Shaping a nanobody against a DUF4129 domain-containing protein

A tryptophan, the only aromatic residue of the site, sits in a loop beside a helical surface where leucines and an alanine lie among glutamates and arginines. This site belongs to our target, a DUF4129 domain-containing protein from Amycolatopsis, and the binder is a 126-residue nanobody. Every structure and outcome here is a computer prediction, not a measurement.

Target sequence: MAYVAVCAGPLVGFWLASKLPRLADALVDHYRSRRPVPEGPPIERIAADLRRVRLALERIPPRAPALRRRATEQAYDALLAQACRAVGEPQWLDTVPEGLEHEAERLRVEESLHRCGILR

Starting nanobody: QVQLVESGGGSVQAGGSLRLSCAASGNTFRILLMGWFRQAPGKEREGVAALRTSNGNTYYADSVKGRFTVSLDNAKNTVYLQMNSLKPEDTALYYCAAALRGSLSSSSPSDGYFYWGQGTQVTVSA

In silico complex, binder last:
């Protein structure tokens, strides 16, 4: 009786060890299948690019050509929209008219991404 | 909620100046954008000038650039519109507008972005 019990421990340990790789694979597949397939750069890259372009926009000299400011704003808005797609937040930057409504929508998107932890 | 109270409207001759004021009260810490719209009879309301409160960046409609200046007094929660070289086509009802953090977070474009004052009349005679 006692000697049989002592021998059974290693077999149970071996059996459990043989199941761990399969359990890990199943768990990874489960999380992978539940996660949306990302289409584009990782959100961390988008967030870094947003910070970089925001700083560039703030540093444009007042005497710089208007085309430079407009191009930088368009790049920023594109990154904002890309971040919204990555986290599933709505945005209307390409729909609202140019002017104060567009500035308000940019602010709305910035606030939305701040709540998501993407913008500080 | 915020309350917006405009003042400083009136009648002037072309080439004259006026200074509009808009005092904000209530939850003013949440204001992210303050500015001015105008509406002439038979026309759609148009954005005139605005200021982003976080960094002081300004926007102006092309029709007013170089003539109008928007500014903010943080201590009084008051936005100003200095209007110089006024023209008859500047005649309109001028509205103060504010976009708040809370309203921006919960709104879509169809719901509007702004809280509005009641407006102050500006009349420019030839």
């Amino acid at each position: 009786m006692a000697y049989v019990a002592v021998c059974a421990g290693p077999l149970v340990g071996f059996w459990l060890a043989s199941k761990l790789p399969r359990l890990a694979d199943a768990l990874v597949d489960h999380y992978r299948s539940r996660r949306p397939v990302p289409e584009g750069p990782p959100i961390e890259r988008i967030a870094a690019d947003l910070r970089r372009v925001r700083l560039a926009l703030e540093r444009i000299p007042p005497r710089a050509p208007a085309l430079r400011r407009r191009a930088t704003e368009q790049a920023y808005d594109a990154l904002l929209a890309q971040a919204c797609r990555a986290v599933g937040e709505p945005q209307w930057l390409d729909t609202v008219p140019e002017g104060l409504e567009h500035e308000a929508e940019r602010l709305r998107v910035e606030e939305s991404l701040h709540r998501c932890g993407i913008l500080r | 909620q915020v309350q917006l109270v405009e003042s400083g409207g009136g009648s002037v001759q072309a080439g004259g100046s006026l200074r509009l004021s808009c005092a904000a009260s209530g939850n003013t810490f949440r204001i992210l954008l303050m500015g001015w719209f105008r509406q002439a009879p038979g026309k759609e309301r148009e954005g005139v000038a605005a200021l982003r409160t976080s960094n002081g960046n300004t926007y102006y409609a092309d029709s007013v650039k170089g003539r109008f200046t928007v500014s903010l007094d943080n201590a009084k929660n008051t936005v100003y519109l200095q209007m110089n070289s006024l023209k008859p086509e500047d005649t309109a009802l001028y509205y103060c507008a504010a976009a708040l953090r809370g309203s921006l977070s919960s709104s879509s474009p169809s719901d509007g972005y702004f809280y509005w004052g009641q407006g102050t009349q500006v009349t420019v005679s030839a």

Numbering runs sequentially along each chain, not by an antibody scheme, and residues are the binder's unless marked as the target's. At the start, framework Phe37, Ala50 and Tyr59 of the CDR2 loop, and Phe114 of CDR3 gather around target Leu100. Ser108 and Pro109 of CDR3 rest on the tryptophan, target Trp92, while Arg52 and Arg101 form salt bridges with target Glu110 and Glu111, respectively. Each mutant is made from the running best and compared with it.

The first mutant combines Y113F and F114I in CDR3. Tyr113 lies against target Val96, Ala104 and Glu105, hydrogen-bonding to the glutamate, and Phe114 covers target Leu100 and Ala104. Predicted binding is much weaker, and both mutations are dropped. No reliable pose emerges. Losing the tyrosine hydroxyl or the ring at 114 could each be responsible.

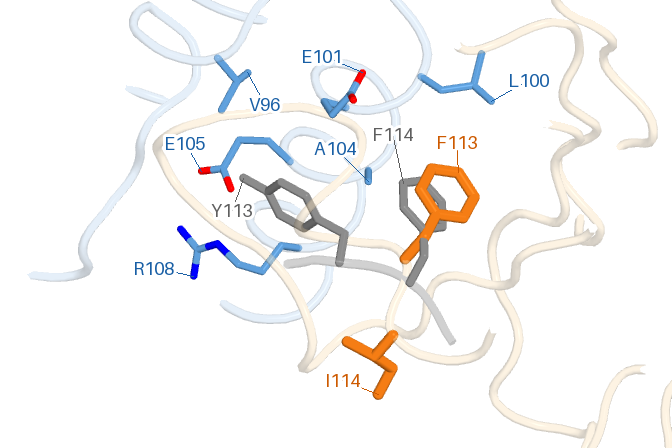
Y113F and F114I are overlaid on the earlier pose, with old side chains gray, new ones orange, and target residues, including Leu100, Ala104 and Glu105, blue. Each close-up shows one of several predicted models, with close polar atoms joined by dashes; the description keeps to bonds found in a majority of the models.

Next, Y113F is paired with S105P, also in CDR3. Ser105 only grazes target Arg115, while Tyr113 bonds to target Glu105. The pair is computed to be unfavorable and is not kept. Its placement is uncertain; the missing hydroxyl is again a suspect, but proline may also distort the loop.

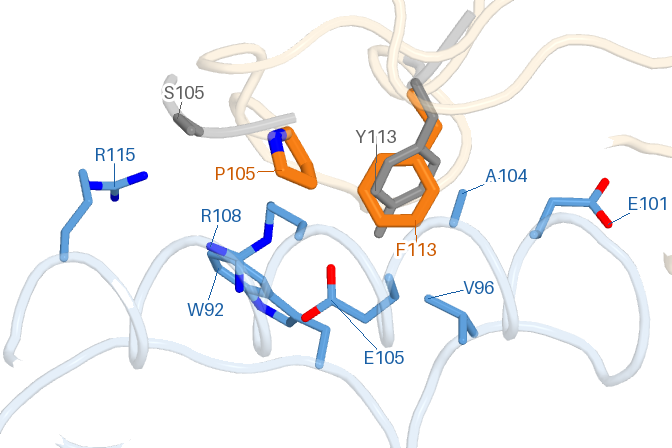
S105P and Y113F appear with target Trp92, Glu105 and Arg115.

S105A alone removes the hydroxyl from the serine that grazes target Arg115. This mutant is predicted to bind more tightly and becomes the running best. Ala105 merely brushes target Arg108 and Arg115, so the contacts do not explain the gain.

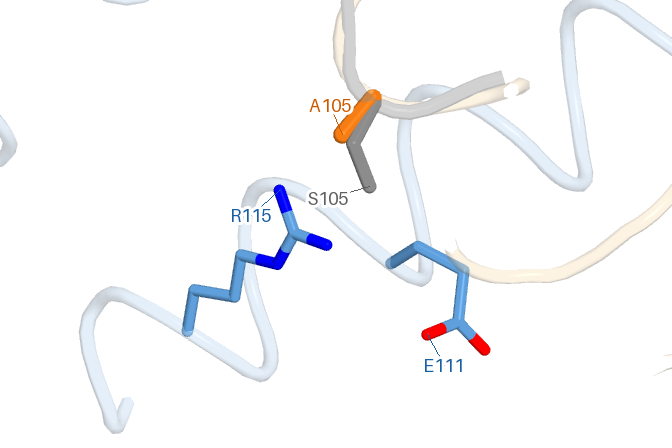
S105A appears with target Glu111 and Arg115.

In CDR2, R52Y and N57R come together. Arg52 pairs with target Glu110, and Asn57 has no stable partner. Predicted affinity is higher, and both mutations are carried forward. Tyr52 gives up the salt bridge but lies against target Glu103 and Leu107, hydrogen-bonding to the former. Arg57 forms salt bridges with target Glu73 and Glu103, despite the like charge of target Arg69 nearby. In CDR1, Leu32 loses its packing and Leu33 leaves target Ala104. The network around target Glu103 probably outweighs these costs, though neither mutation can be credited alone.

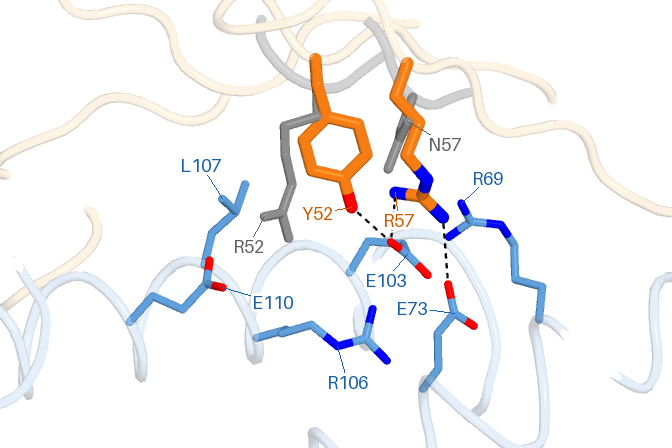
R52Y and N57R appear with target Arg69, Glu73, Glu103, Leu107 and Glu110.

R101H and G102F change adjacent CDR3 residues, each in only light contact with target Glu111 in the running best. The mutant is far inferior by the score and is discarded. It has no dependable pose. Perhaps the loop needs glycine's small size and flexibility, or perhaps arginine's charge matters near the glutamate.

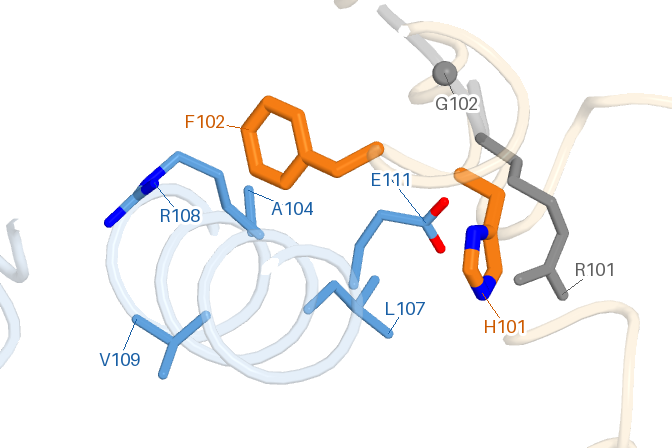
R101H and G102F are overlaid on the earlier pose by target Leu107, Arg108 and Glu111.

Y59I replaces a CDR2 tyrosine that spreads over target Gly99, Leu100 and Glu103. The mutation is computed to be strongly unfavorable, so Tyr59 stays. The nanobody can no longer be placed with confidence. A flat ring plausibly covers the shallow surface at a glycine in a way that short, branched isoleucine cannot.

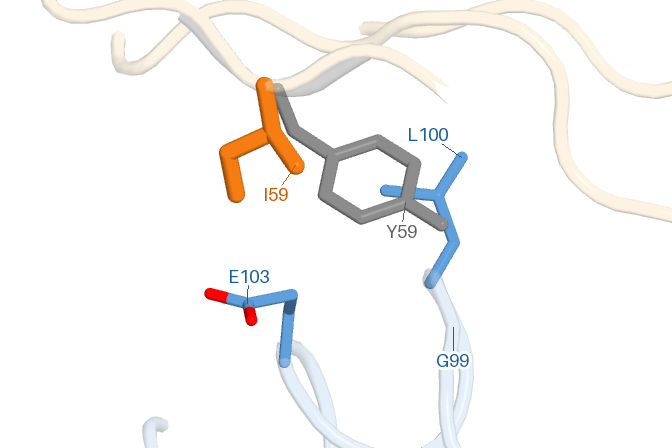
Y59I is overlaid on the earlier pose by target Gly99, Leu100 and Glu103.

L104V shortens the CDR3 leucine that nestles against target Leu107 and Arg108. Predicted binding is weaker, and leucine is retained. Val104 makes no lasting contact, and Ser108 comes away from target Trp92. Valine is hydrophobic too, but it apparently lacks the reach.

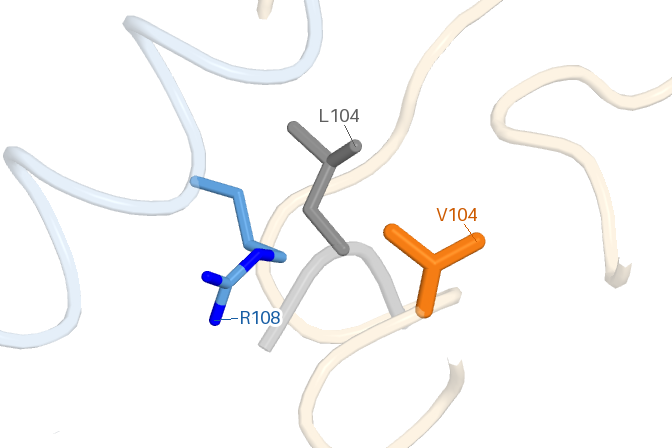
L104V appears with target Arg108, the old binder overlaid on the new pose.

L104Y puts an aromatic ring in place of that same leucine against target Leu107 and Arg108. This mutant is predicted to bind more weakly and is set aside. Tyr104 leans on target Arg108 and hydrogen-bonds to its backbone, and Tyr113 gains contact with target Val96. Like valine, however, tyrosine loses the packing against target Leu107, which may be worth more than the new bond.

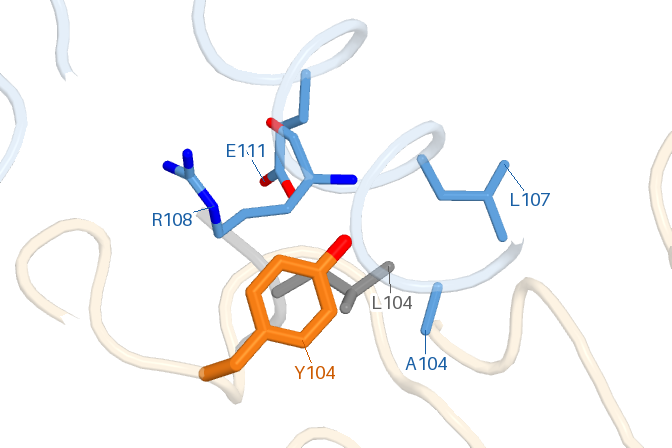
L104Y appears with target Ala104, Leu107, Arg108 and Glu111.

Y113L and F114Y alter the aromatic pair in CDR3. Tyr113 now rests on target Glu101, Ala104 and Glu105, keeping its hydrogen bond, and Phe114 meets target Leu100 and Ala104. Predicted affinity is much lower, and the running best stands. With no trustworthy pose, we cannot tell whether the trouble is losing tyrosine at 113 or adding a hydroxyl to a nonpolar contact at 114.

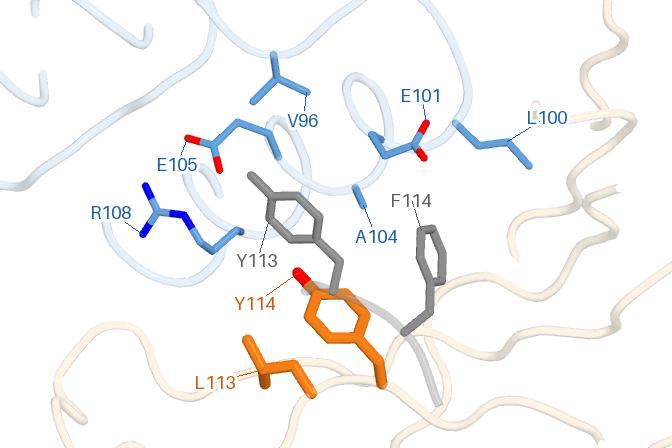
Y113L and F114Y are overlaid on the earlier pose by target Leu100, Ala104 and Glu105.

L104F and S108L enlarge two CDR3 side chains, the leucine on target Leu107 and Arg108 and the serine on target Trp92. The combination is computed to be highly unfavorable and is rejected. No convincing complex forms. Either larger residue might crowd the loop, since added hydrophobic surface helps only where it fits.

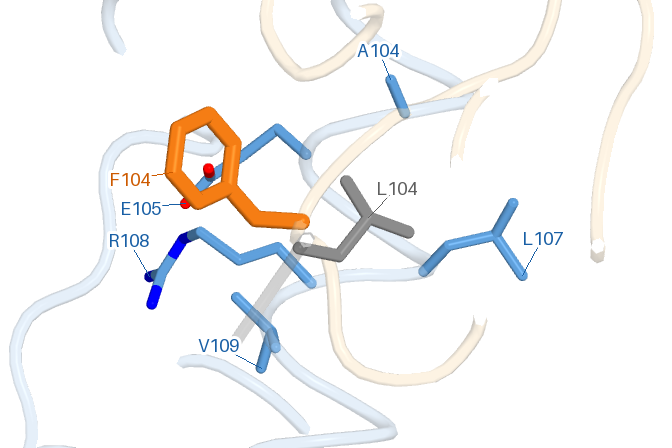
L104F is overlaid on the earlier pose by target Ala104, Leu107 and Arg108.

Y52F and Y113K replace the tyrosines that hydrogen-bond to target Glu103 and Glu105, respectively. Predicted binding is far weaker, so both tyrosines remain. Phe52 still lies against target Glu103 and Leu107, without the bond. Lys113 forms a salt bridge with target Glu105 but approaches positively charged target Arg108. Leu32 regains its packing, while Leu33 and Leu104 lose target Leu107 and Phe114 loses target Leu100. A salt bridge beside a like charge seems poor compensation, although the two mutations' effects cannot be separated.

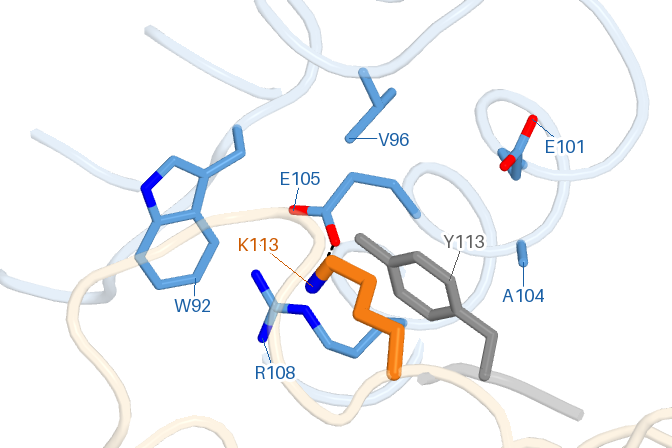
Y113K appears with target Glu101, Ala104, Glu105 and Arg108.

Y52K and Y113P change the same partners of target Glu103 and Glu105. By the score this mutant is greatly inferior, and it goes no further. Its pose is unresolved. Lysine might suit an acidic neighbor, but both rings are gone, and proline may also bend CDR3 out of shape.

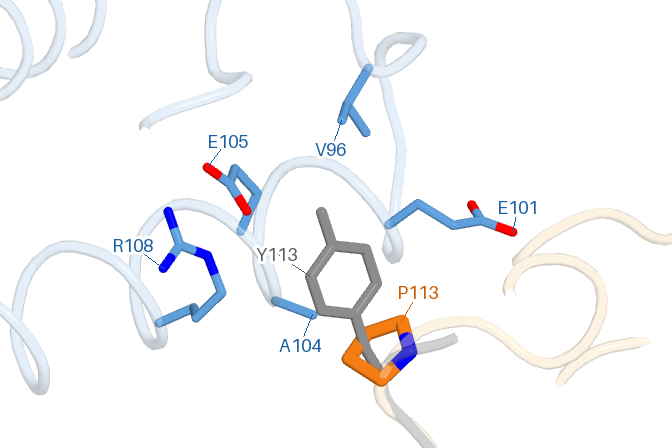
Y113P is overlaid on the earlier pose by target Glu101, Ala104 and Glu105.

R101Y and L104P fall in CDR3, where Arg101 skims target Glu111 and Leu104 presses on target Leu107 and Arg108. The mutant is predicted to bind much more weakly and is dropped. No reliable contacts can be read. Proline probably lacks reach, as valine seems to, and it restricts the backbone; the share due to R101Y is unknown.

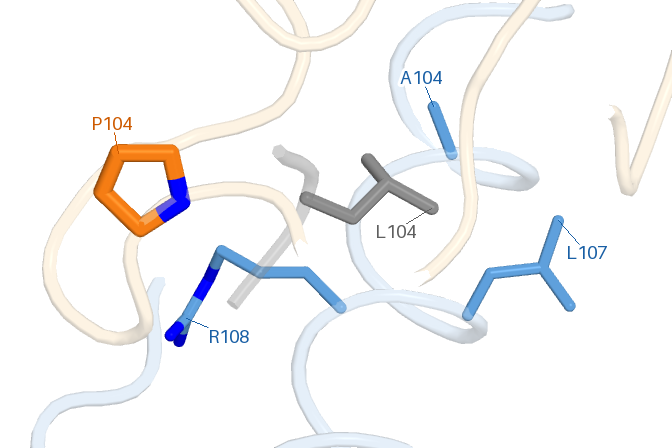
L104P is overlaid on the earlier pose by target Ala104, Leu107 and Arg108.

A105M and S107Y lie just along the loop. Ala105 now sits against target Glu111, and Ser107 lightly touches target Trp92 and Arg108. Predicted affinity is far lower, and neither mutation is kept. The nanobody shifts, leaving Met105 grazing target Leu57 and Tyr107 grazing target Glu58. Phe37, Tyr52 and Tyr59 lose their packing on target Glu101, Leu107 and Glu103, respectively. The original pose may have no room for the added bulk.

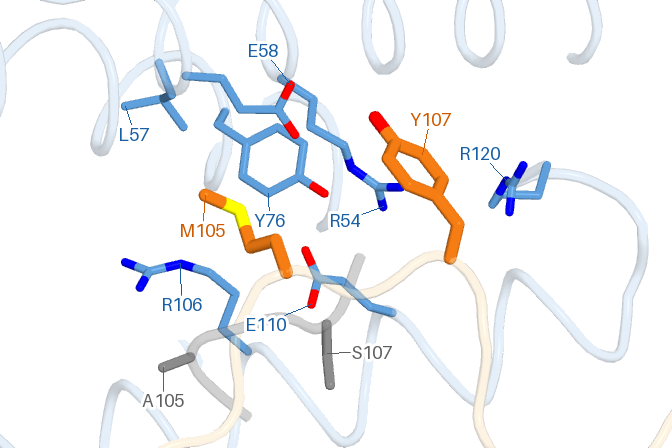
A105M and S107Y appear with target Leu57 and Glu58, the old binder overlaid on the new pose.

In CDR1, L33S replaces a leucine that now rests on target Leu107. This is computed to be very unfavorable, and Leu33 stays. The mutant finds no well-defined pose. Small, polar serine presumably cannot replace the water-excluding contact between two leucines.

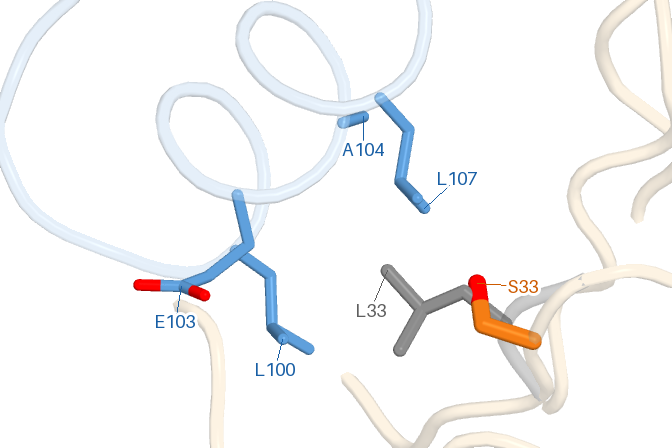
L33S is overlaid on the earlier pose by target Leu100, Glu103, Ala104 and Leu107.

R57G and Y113T change the arginine that bridges target Glu73 and Glu103 and the tyrosine bonded to target Glu105. Predicted binding is much weaker, leaving the running best in place. Gly57 has no stable contact, and Thr113 scarcely reaches target Ala104. Leu33 and Arg101 gain some packing, but Tyr52, Leu104 and Ser108 lose some. Removing polar anchors from two loops probably loosens the whole interface.

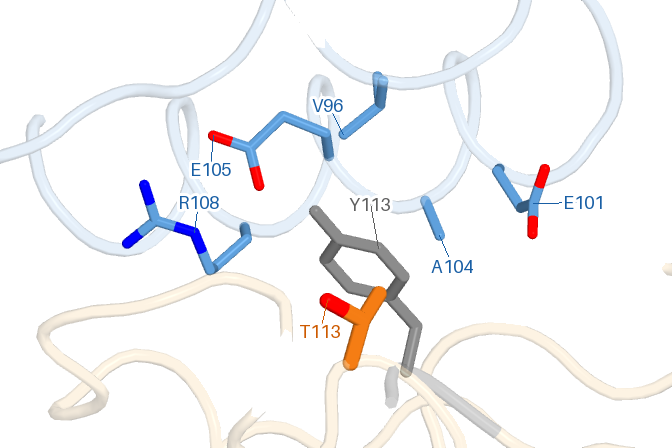
Y113T appears with target Glu101, Ala104 and Glu105.

Y52H and Y113L return to the tyrosines on target Glu103 and Glu105. The result is far inferior by the score and is not adopted. His52 keeps the hydrogen bond to target Glu103 and the contact with target Leu107, whereas Leu113 only brushes its surroundings. Leu104, Ser108 and Pro109 lose target Leu107, Trp92 and Val96, respectively. This pattern points toward position 113, without isolating it.

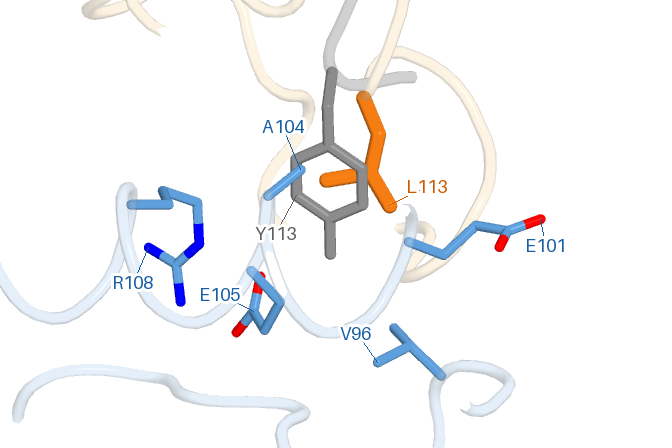
Y113L appears with target Val96, Glu101, Ala104 and Glu105.

S110K and D111N alter CDR3 residues that have no persistent contact with the target. The mutant is predicted to bind more tightly and becomes the running best. Lys110 and Asn111 make no lasting contact either, so contacts offer no explanation. Adding a positive charge and removing a negative one may suit this glutamate-rich site at a distance.

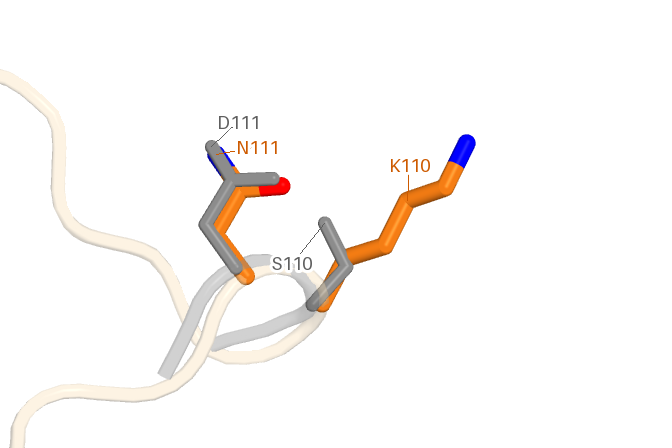
S110K and D111N appear with no target residue close enough to draw.

This last mutant is the overall best, carrying R52Y, N57R, S105A, S110K and D111N. Its predicted binding is far stronger than that of the starting nanobody, and its interface is modelled with confidence.

Final nanobody: QVQLVESGGGSVQAGGSLRLSCAASGNTFRILLMGWFRQAPGKEREGVAALYTSNGRTYYADSVKGRFTVSLDNAKNTVYLQMNSLKPEDTALYYCAAALRGSLASSSPKNGYFYWGQGTQVTVSA

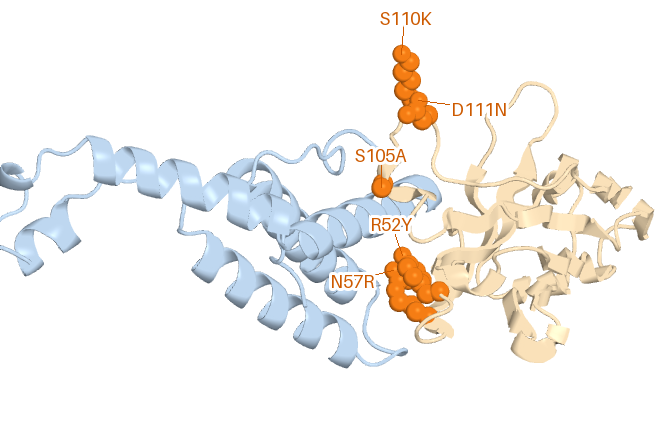
The final complex shows the target in pale blue and the binder in pale orange, with side chains that differ from the start as orange spheres.

The predictions favor a binder that covers the target's exposed leucines with well-fitted nonpolar surface. Phe37, Ala50, Tyr59 and Phe114 surround target Leu100, while Leu33, Tyr52 and Leu104 meet target Leu107. Single mutations give the clearest support for leucine at 33 and 104, tyrosine at 59 and alanine at 105.

Around this core, the favored design gives the target's glutamates polar partners: Tyr52 for target Glu103, Arg57 for target Glu73 and Glu103, Tyr113 for target Glu105, and the Gly102 backbone for target Glu111. Every mutant lacking Tyr113 fares worse, though each also carries another mutation. Compact Ser108 and Pro109 rest on target Trp92, and a more positive pair at 110 and 111 is preferred.

The predictions argue against shortening the contact leucines, removing the interface rings, or introducing bulk or proline into the contacting parts of CDR3, although most evidence on those last points comes from paired mutations. They also disfavor gaining a hydrogen bond or salt bridge at the price of Leu104's packing against target Leu107.